# A minibinder for an archaeal ribosomal-protein-alanine N-acetyltransferase

How can a helix cover a surface where oily and charged side chains lie side by side? Nonpolar groups gain from burial, while charges shut away from water need partners. The strands and loops of this site, on the ribosomal-protein-alanine N-acetyltransferase of a Thermoprotei archaeon, present both demands at once.

Target sequence: MLKKATVEVRLKDGSLIRIRNVKLEDLEQVYDIERASFKDPYPPDLLRTLALFHNDTFLVAVYGDKVVGYVIGAIRWDVIGHILNIAVHPDYRRRGIGSILMKEIMKRLKEKGARIYRLEVRVSNTPAQHLYERLGFRKAYVIKGYYNDGEDCYVMLKEEDEKT

Starting binder, a 77-residue minibinder: MTDKLIKKIVKKGLELFEQYAKGKIFTKDVFNEIISQIIDLFVLAEYIEDKEEREKFLKKLKEAEENLKKNSKIVIV

All structures and outcomes here are computed, and none has been confirmed by experiment.

The binder's second helix makes most of the starting contacts, running past target arginines R76 and R118 and nonpolar residues including W77, V79, I80 and I116. Its first helix also touches W77. Each candidate carries replacements in the binder and is compared with the baseline, the best design up to that point.

## D40R/L41W

In the second helix, binder D40 forms salt bridges with target R76 and R118 and touches W77 and I80, while binder L41 rests against W77. With D40R/L41W, predicted binding is far weaker, and no reliable complex emerges. A positive charge facing two arginines is a plausible cause, although the bulkier tryptophan may also contribute.

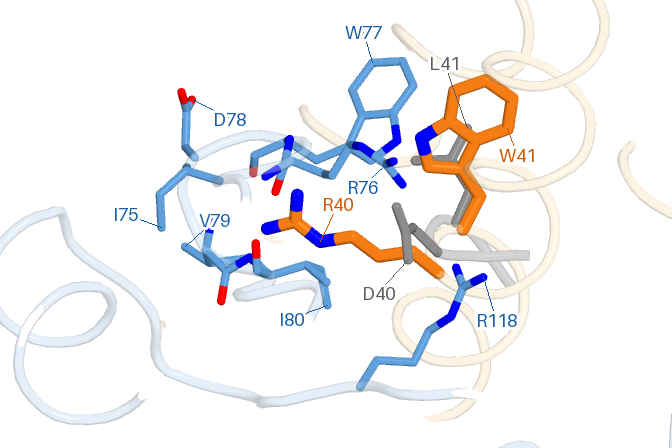
D40R/L41W laid onto the baseline pose near target R76, W77 and R118, with old side chains gray, new ones orange and target residues blue. These views use one predicted model apiece and draw its polar contacts as dashes; a bond that most other predictions lack is treated as absent in the text.

## G13S

Binder G13, in the first helix, only grazes target W77. The serine candidate is predicted to bind worse, and its placement is uncertain. The space that glycine leaves beside the tryptophan may be too tight for even a small side chain.

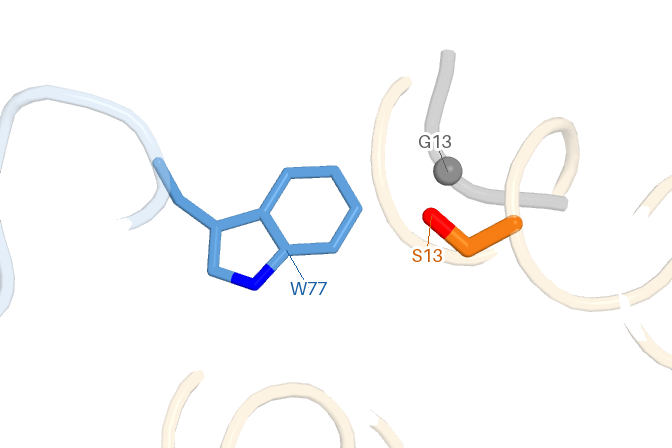
G13S beside target W77.

## D40Y

D40Y exchanges the binder carboxylate that bridges target R76 and R118 for an aromatic ring. The predicted effect is strongly negative, with no dependable binding geometry. Tyrosine can stack against arginine, but it cannot balance the charge and probably needs more room than this position offers.

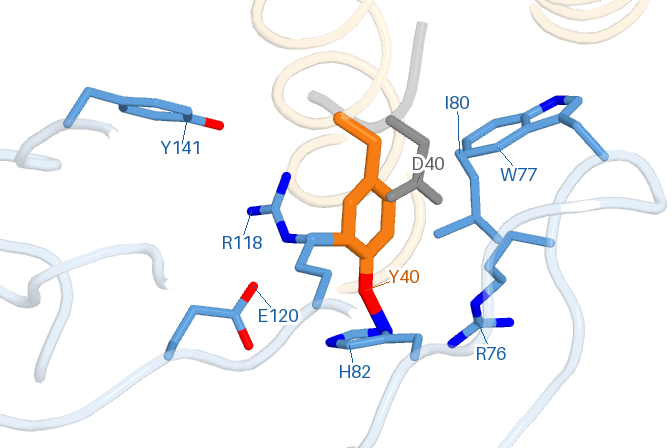
D40Y among target R76, W77, I80 and R118.

## F17Y/D40E

F17Y adds a hydroxyl to a first-helix ring that contacts target W77, and D40E lengthens the acid that pairs with target R76 and R118. Together these conservative replacements are computed to be unfavorable. The model cannot place the binder with certainty, and this candidate alone does not show which change is responsible.

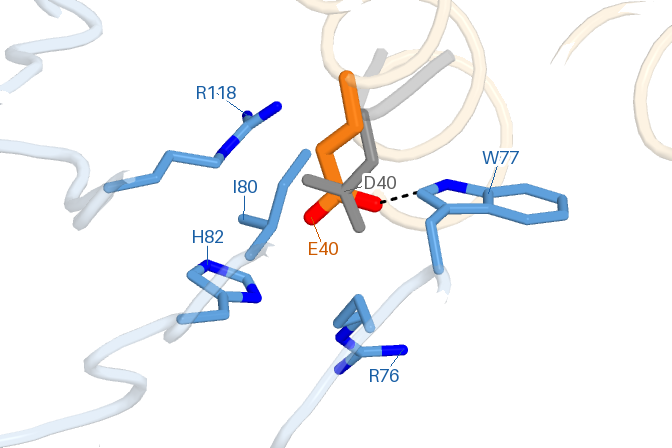
The D40E replacement near target R76, W77 and R118.

## F17L

Here binder F17, which lies against target W77, becomes leucine. Predicted binding is essentially unchanged, and the baseline keeps phenylalanine.

L17 makes no consistent contact with the target, but binder L44 now reaches W77. The hydrogen bond from binder S36 to target R76 disappears, as does the contact between binder V43 and target Y141. The ring at position 17 seems dispensable, perhaps because other residues also cover the tryptophan.

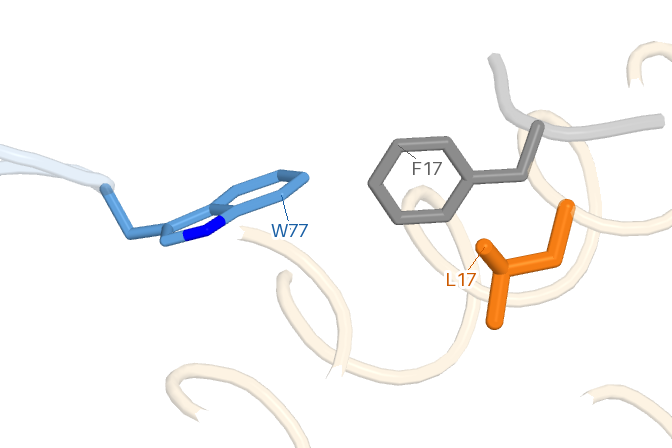
F17L beside target W77.

## D40E

On its own, D40E keeps the negative charge facing target R76 and R118 and adds one methylene. This candidate is predicted to bind worse, without a well-defined pose. Charge alone appears insufficient, since the longer chain probably puts the carboxylate out of register with the arginines. This replacement could also account for the F17Y/D40E result.

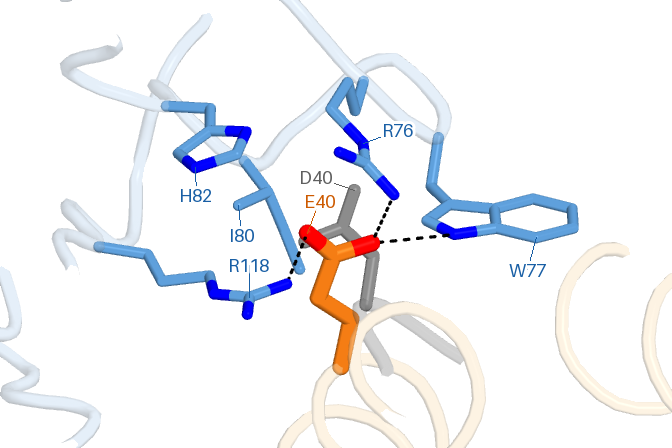
D40E near target R76, I80 and R118.

## I39E/L41K

Two nonpolar residues of the second helix become charged: I39, which touches target R118 and I143, and L41, which touches target W77. Predicted binding is much weaker, and the complex cannot be modelled reliably. Glutamate might in principle pair with R118, but the cost of losing nonpolar cover and partly burying charges probably dominates. The two effects cannot be separated.

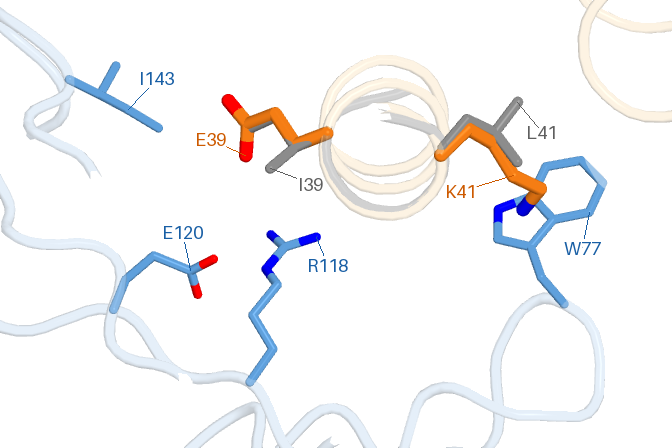
I39E/L41K superimposed on the baseline pose, with target W77, R118 and I143.

## L44K

Binder L44 sits in the second helix against target V79 and I80. Replacing it with lysine is computed to be highly unfavorable and leaves no trustworthy pose. Neither target side chain can compensate an ammonium group, so the likely penalty is a charge stripped of water where leucine makes a simple hydrophobic contact.

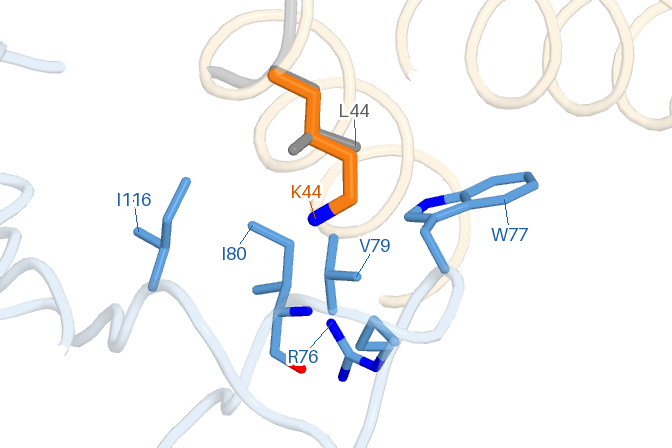
L44K laid onto the baseline pose beside target V79 and I80.

## I76N

Binder I76 lies in a loop near the C-terminus and has no lasting contact with the target. The asparagine candidate is predicted to bind better, and it becomes the baseline. N76 also stays clear of the target, so the contacts do not explain the gain.

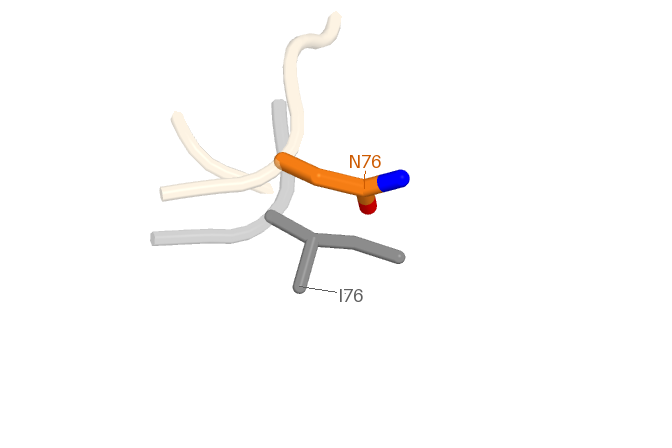
I76N, with no target residue near enough to be drawn.

## F17L/E33Q

F17L again removes the ring beside target W77, while E33Q neutralizes a second-helix glutamate that forms a salt bridge with target R76. The predicted effect is large and negative.

Neither new residue holds a contact with the target. As with F17L alone, binder L44 gains W77 and binder V43 loses target Y141. Because F17L made little difference on the earlier baseline, the lost salt bridge is the likelier cause, though E33Q is not tested alone.

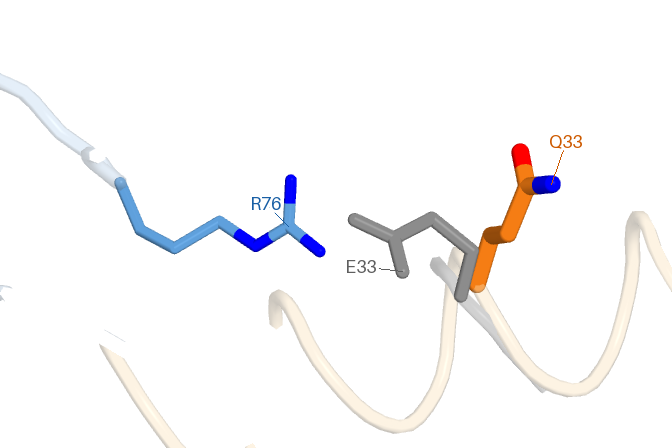
The E33Q replacement beside target R76.

## L41F/E46R

Binder L41, against target W77, becomes phenylalanine, and binder E46, which brushes target Y141 from the same helix, becomes arginine. Predicted binding is weaker for the pair.

F41 still touches W77, but R46 brings a positive charge close to target R138. Binder D40 gains a hydrogen bond to W77, and binder F42 and V43 pick up target Y141 and I80, respectively. Meanwhile, binder M1 loses target R115, binder F17 loses W77, and the backbone hydrogen bond between binder Q37 and W77 disappears. Charge repulsion, a disturbed fit around the tryptophan, or both may outweigh the added contacts.

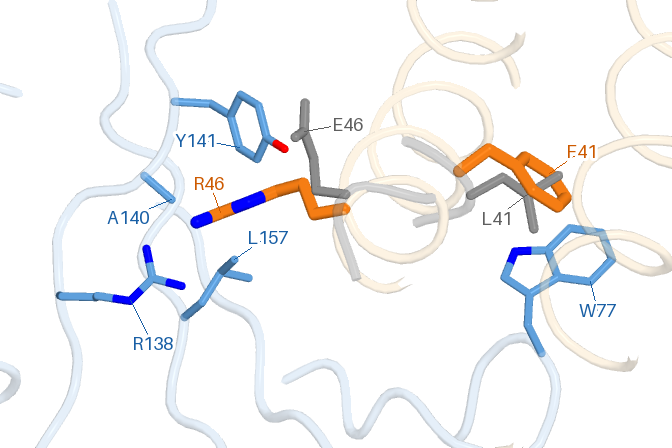
L41F/E46R with target W77, R138 and Y141.

## K12R/Q37R

Binder K12, in the first helix, has no regular partner on the target. Binder Q37, in the second, lies against target W77 and shares a backbone hydrogen bond with it. With arginine at both positions the candidate is predicted to bind better, and both replacements join I76N in the baseline.

R12 forms a salt bridge with target D78. R37 preserves the interactions with W77 and also lies along target R76. Binder I9 gains target V79, while binder D40 loses contact with R76. The new ion pair and the broader contact surface are both plausible contributors, and neither replacement can take the credit alone.

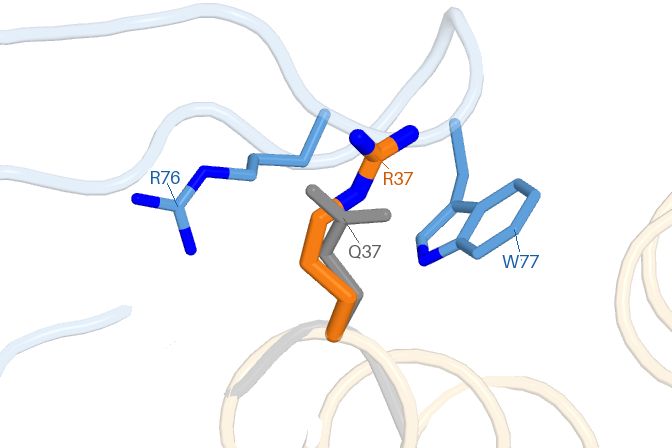
The Q37R replacement beside target R76 and W77.

## G13I

G13I puts a branched nonpolar side chain where the binder's glycine just skims target W77. Predicted binding is far weaker, and no convincing arrangement is found. Polar serine and nonpolar isoleucine both fare poorly, the larger one more so, which suggests that the limit here is space.

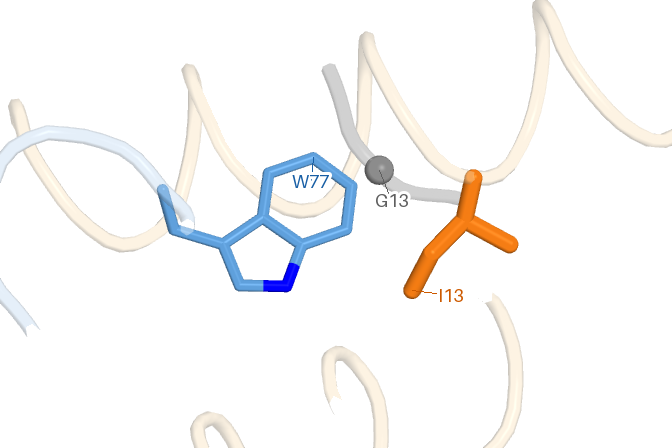
G13I overlaid on the baseline pose next to target W77.

## D40T

In the current baseline, binder D40 forms a salt bridge with target R118 and still touches W77 and I80. Threonine at this position is computed to be very unfavorable, leaving the binder's placement unresolved. It is close to aspartate in size but uncharged, which suggests that a compact side chain is not enough without the carboxylate.

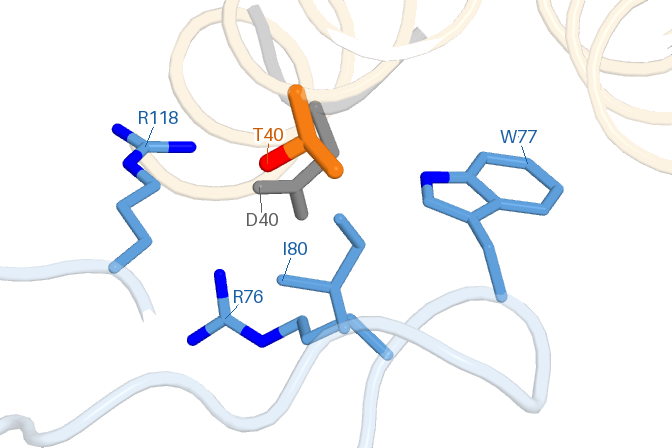
D40T laid onto the baseline pose near target W77, I80 and R118.

## I39F/L41E

I39F enlarges the binder residue resting on target R118, and L41E puts an acid in place of the leucine against target W77. This candidate is predicted to bind much worse and yields no reliable pose. The ring may crowd its neighbors, or the carboxylate may be poorly solvated beside the tryptophan. Every change at position 41 comes with a second replacement, so its individual role remains uncertain.

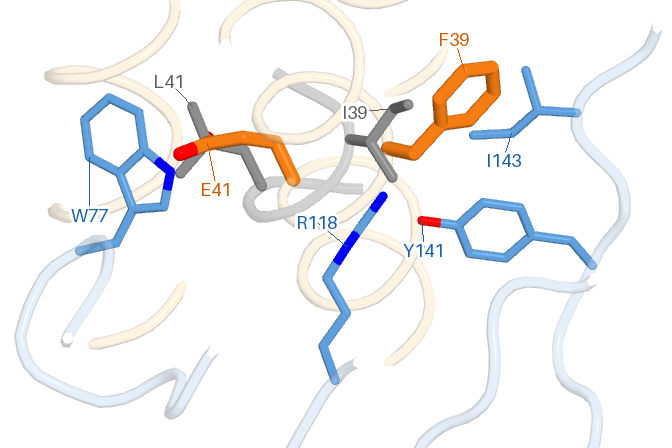
I39F/L41E near target W77, R118 and I143.

## V43I

Binder V43, in the second helix, meets a patch formed by target I116, Y141 and L157. The predicted effect of isoleucine is positive, and V43I is carried into the baseline. I43 keeps these contacts and also reaches target R118. The extra methylene probably fills spare room while preserving the branched, nonpolar character that suits the patch.

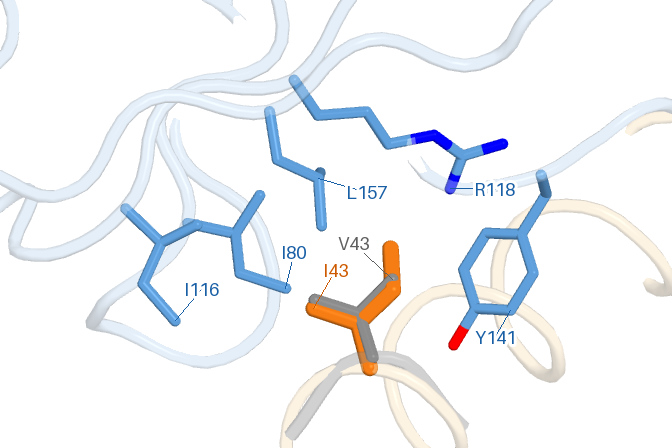
V43I among target I116, R118, Y141 and L157.

## R37L/D40Q

Binder R37 now touches target R76 and W77, shares a backbone hydrogen bond with W77 and hydrogen-bonds to H82, although its charge sits near target R76 and R118. Binder D40 pairs with R118. R37L/D40Q removes both binder charges, and predicted binding is much weaker, with no settled pose. Any relief from repulsion seems too small to offset the lost interactions. The result fits the other changes at position 40, but R37L may share the blame.

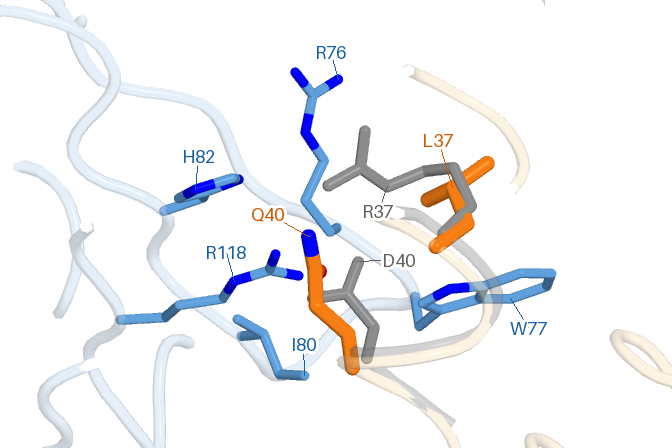
R37L/D40Q superimposed on the baseline pose, with target R76, W77, H82 and R118.

## The resulting design

The best design carries K12R/Q37R/V43I/I76N. It is predicted to bind far better than the starting binder, and its interface is modelled with confidence.

Final sequence: MTDKLIKKIVKRGLELFEQYAKGKIFTKDVFNEIISRIIDLFILAEYIEDKEEREKFLKKLKEAEENLKKNSKIVNV

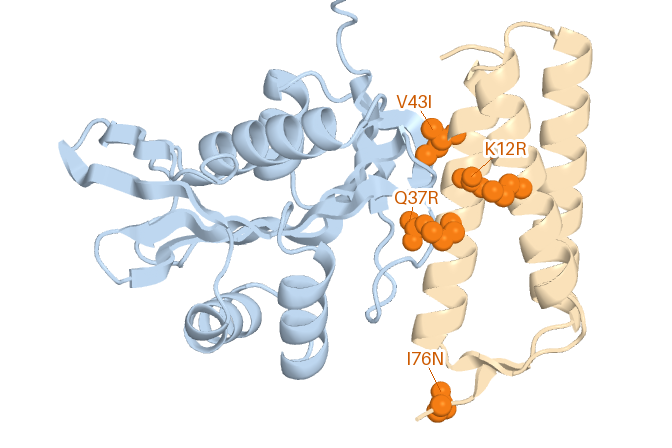
The whole final complex, with the target pale blue, the binder pale orange and the side chains that differ from the start as orange spheres.

## What the target asks of a binder

The predictions favor a second helix that offers acids to the target's arginines. Aspartate at binder position 40, paired with target R118, is the clearest preference, as even glutamate falls short. Binder E33 also appears important as the partner of target R76.

Around these charges, the predictions favor aliphatic side chains: isoleucine at binder position 43 against target I116, Y141 and L157, and leucine at 44 against V79 and I80. Binder I39 and L41 are best retained, on the weaker evidence of paired replacements. Binder M1, I9, S36 and Y47 also contribute contacts, but their preferences are untested.

Near target W77, glycine is preferred at binder position 13, while position 17 accepts phenylalanine or leucine. Arginines at 12 and 37 are favored as a pair, reaching target D78, W77 and H82. Asparagine at binder position 76 is favored for reasons the interface does not reveal.

The predictions argue against adding a side chain at position 13, altering the length or charge of D40, and introducing charges at the helix's nonpolar contacts. They also suggest caution in neutralizing E33 or placing a positive charge near target R138.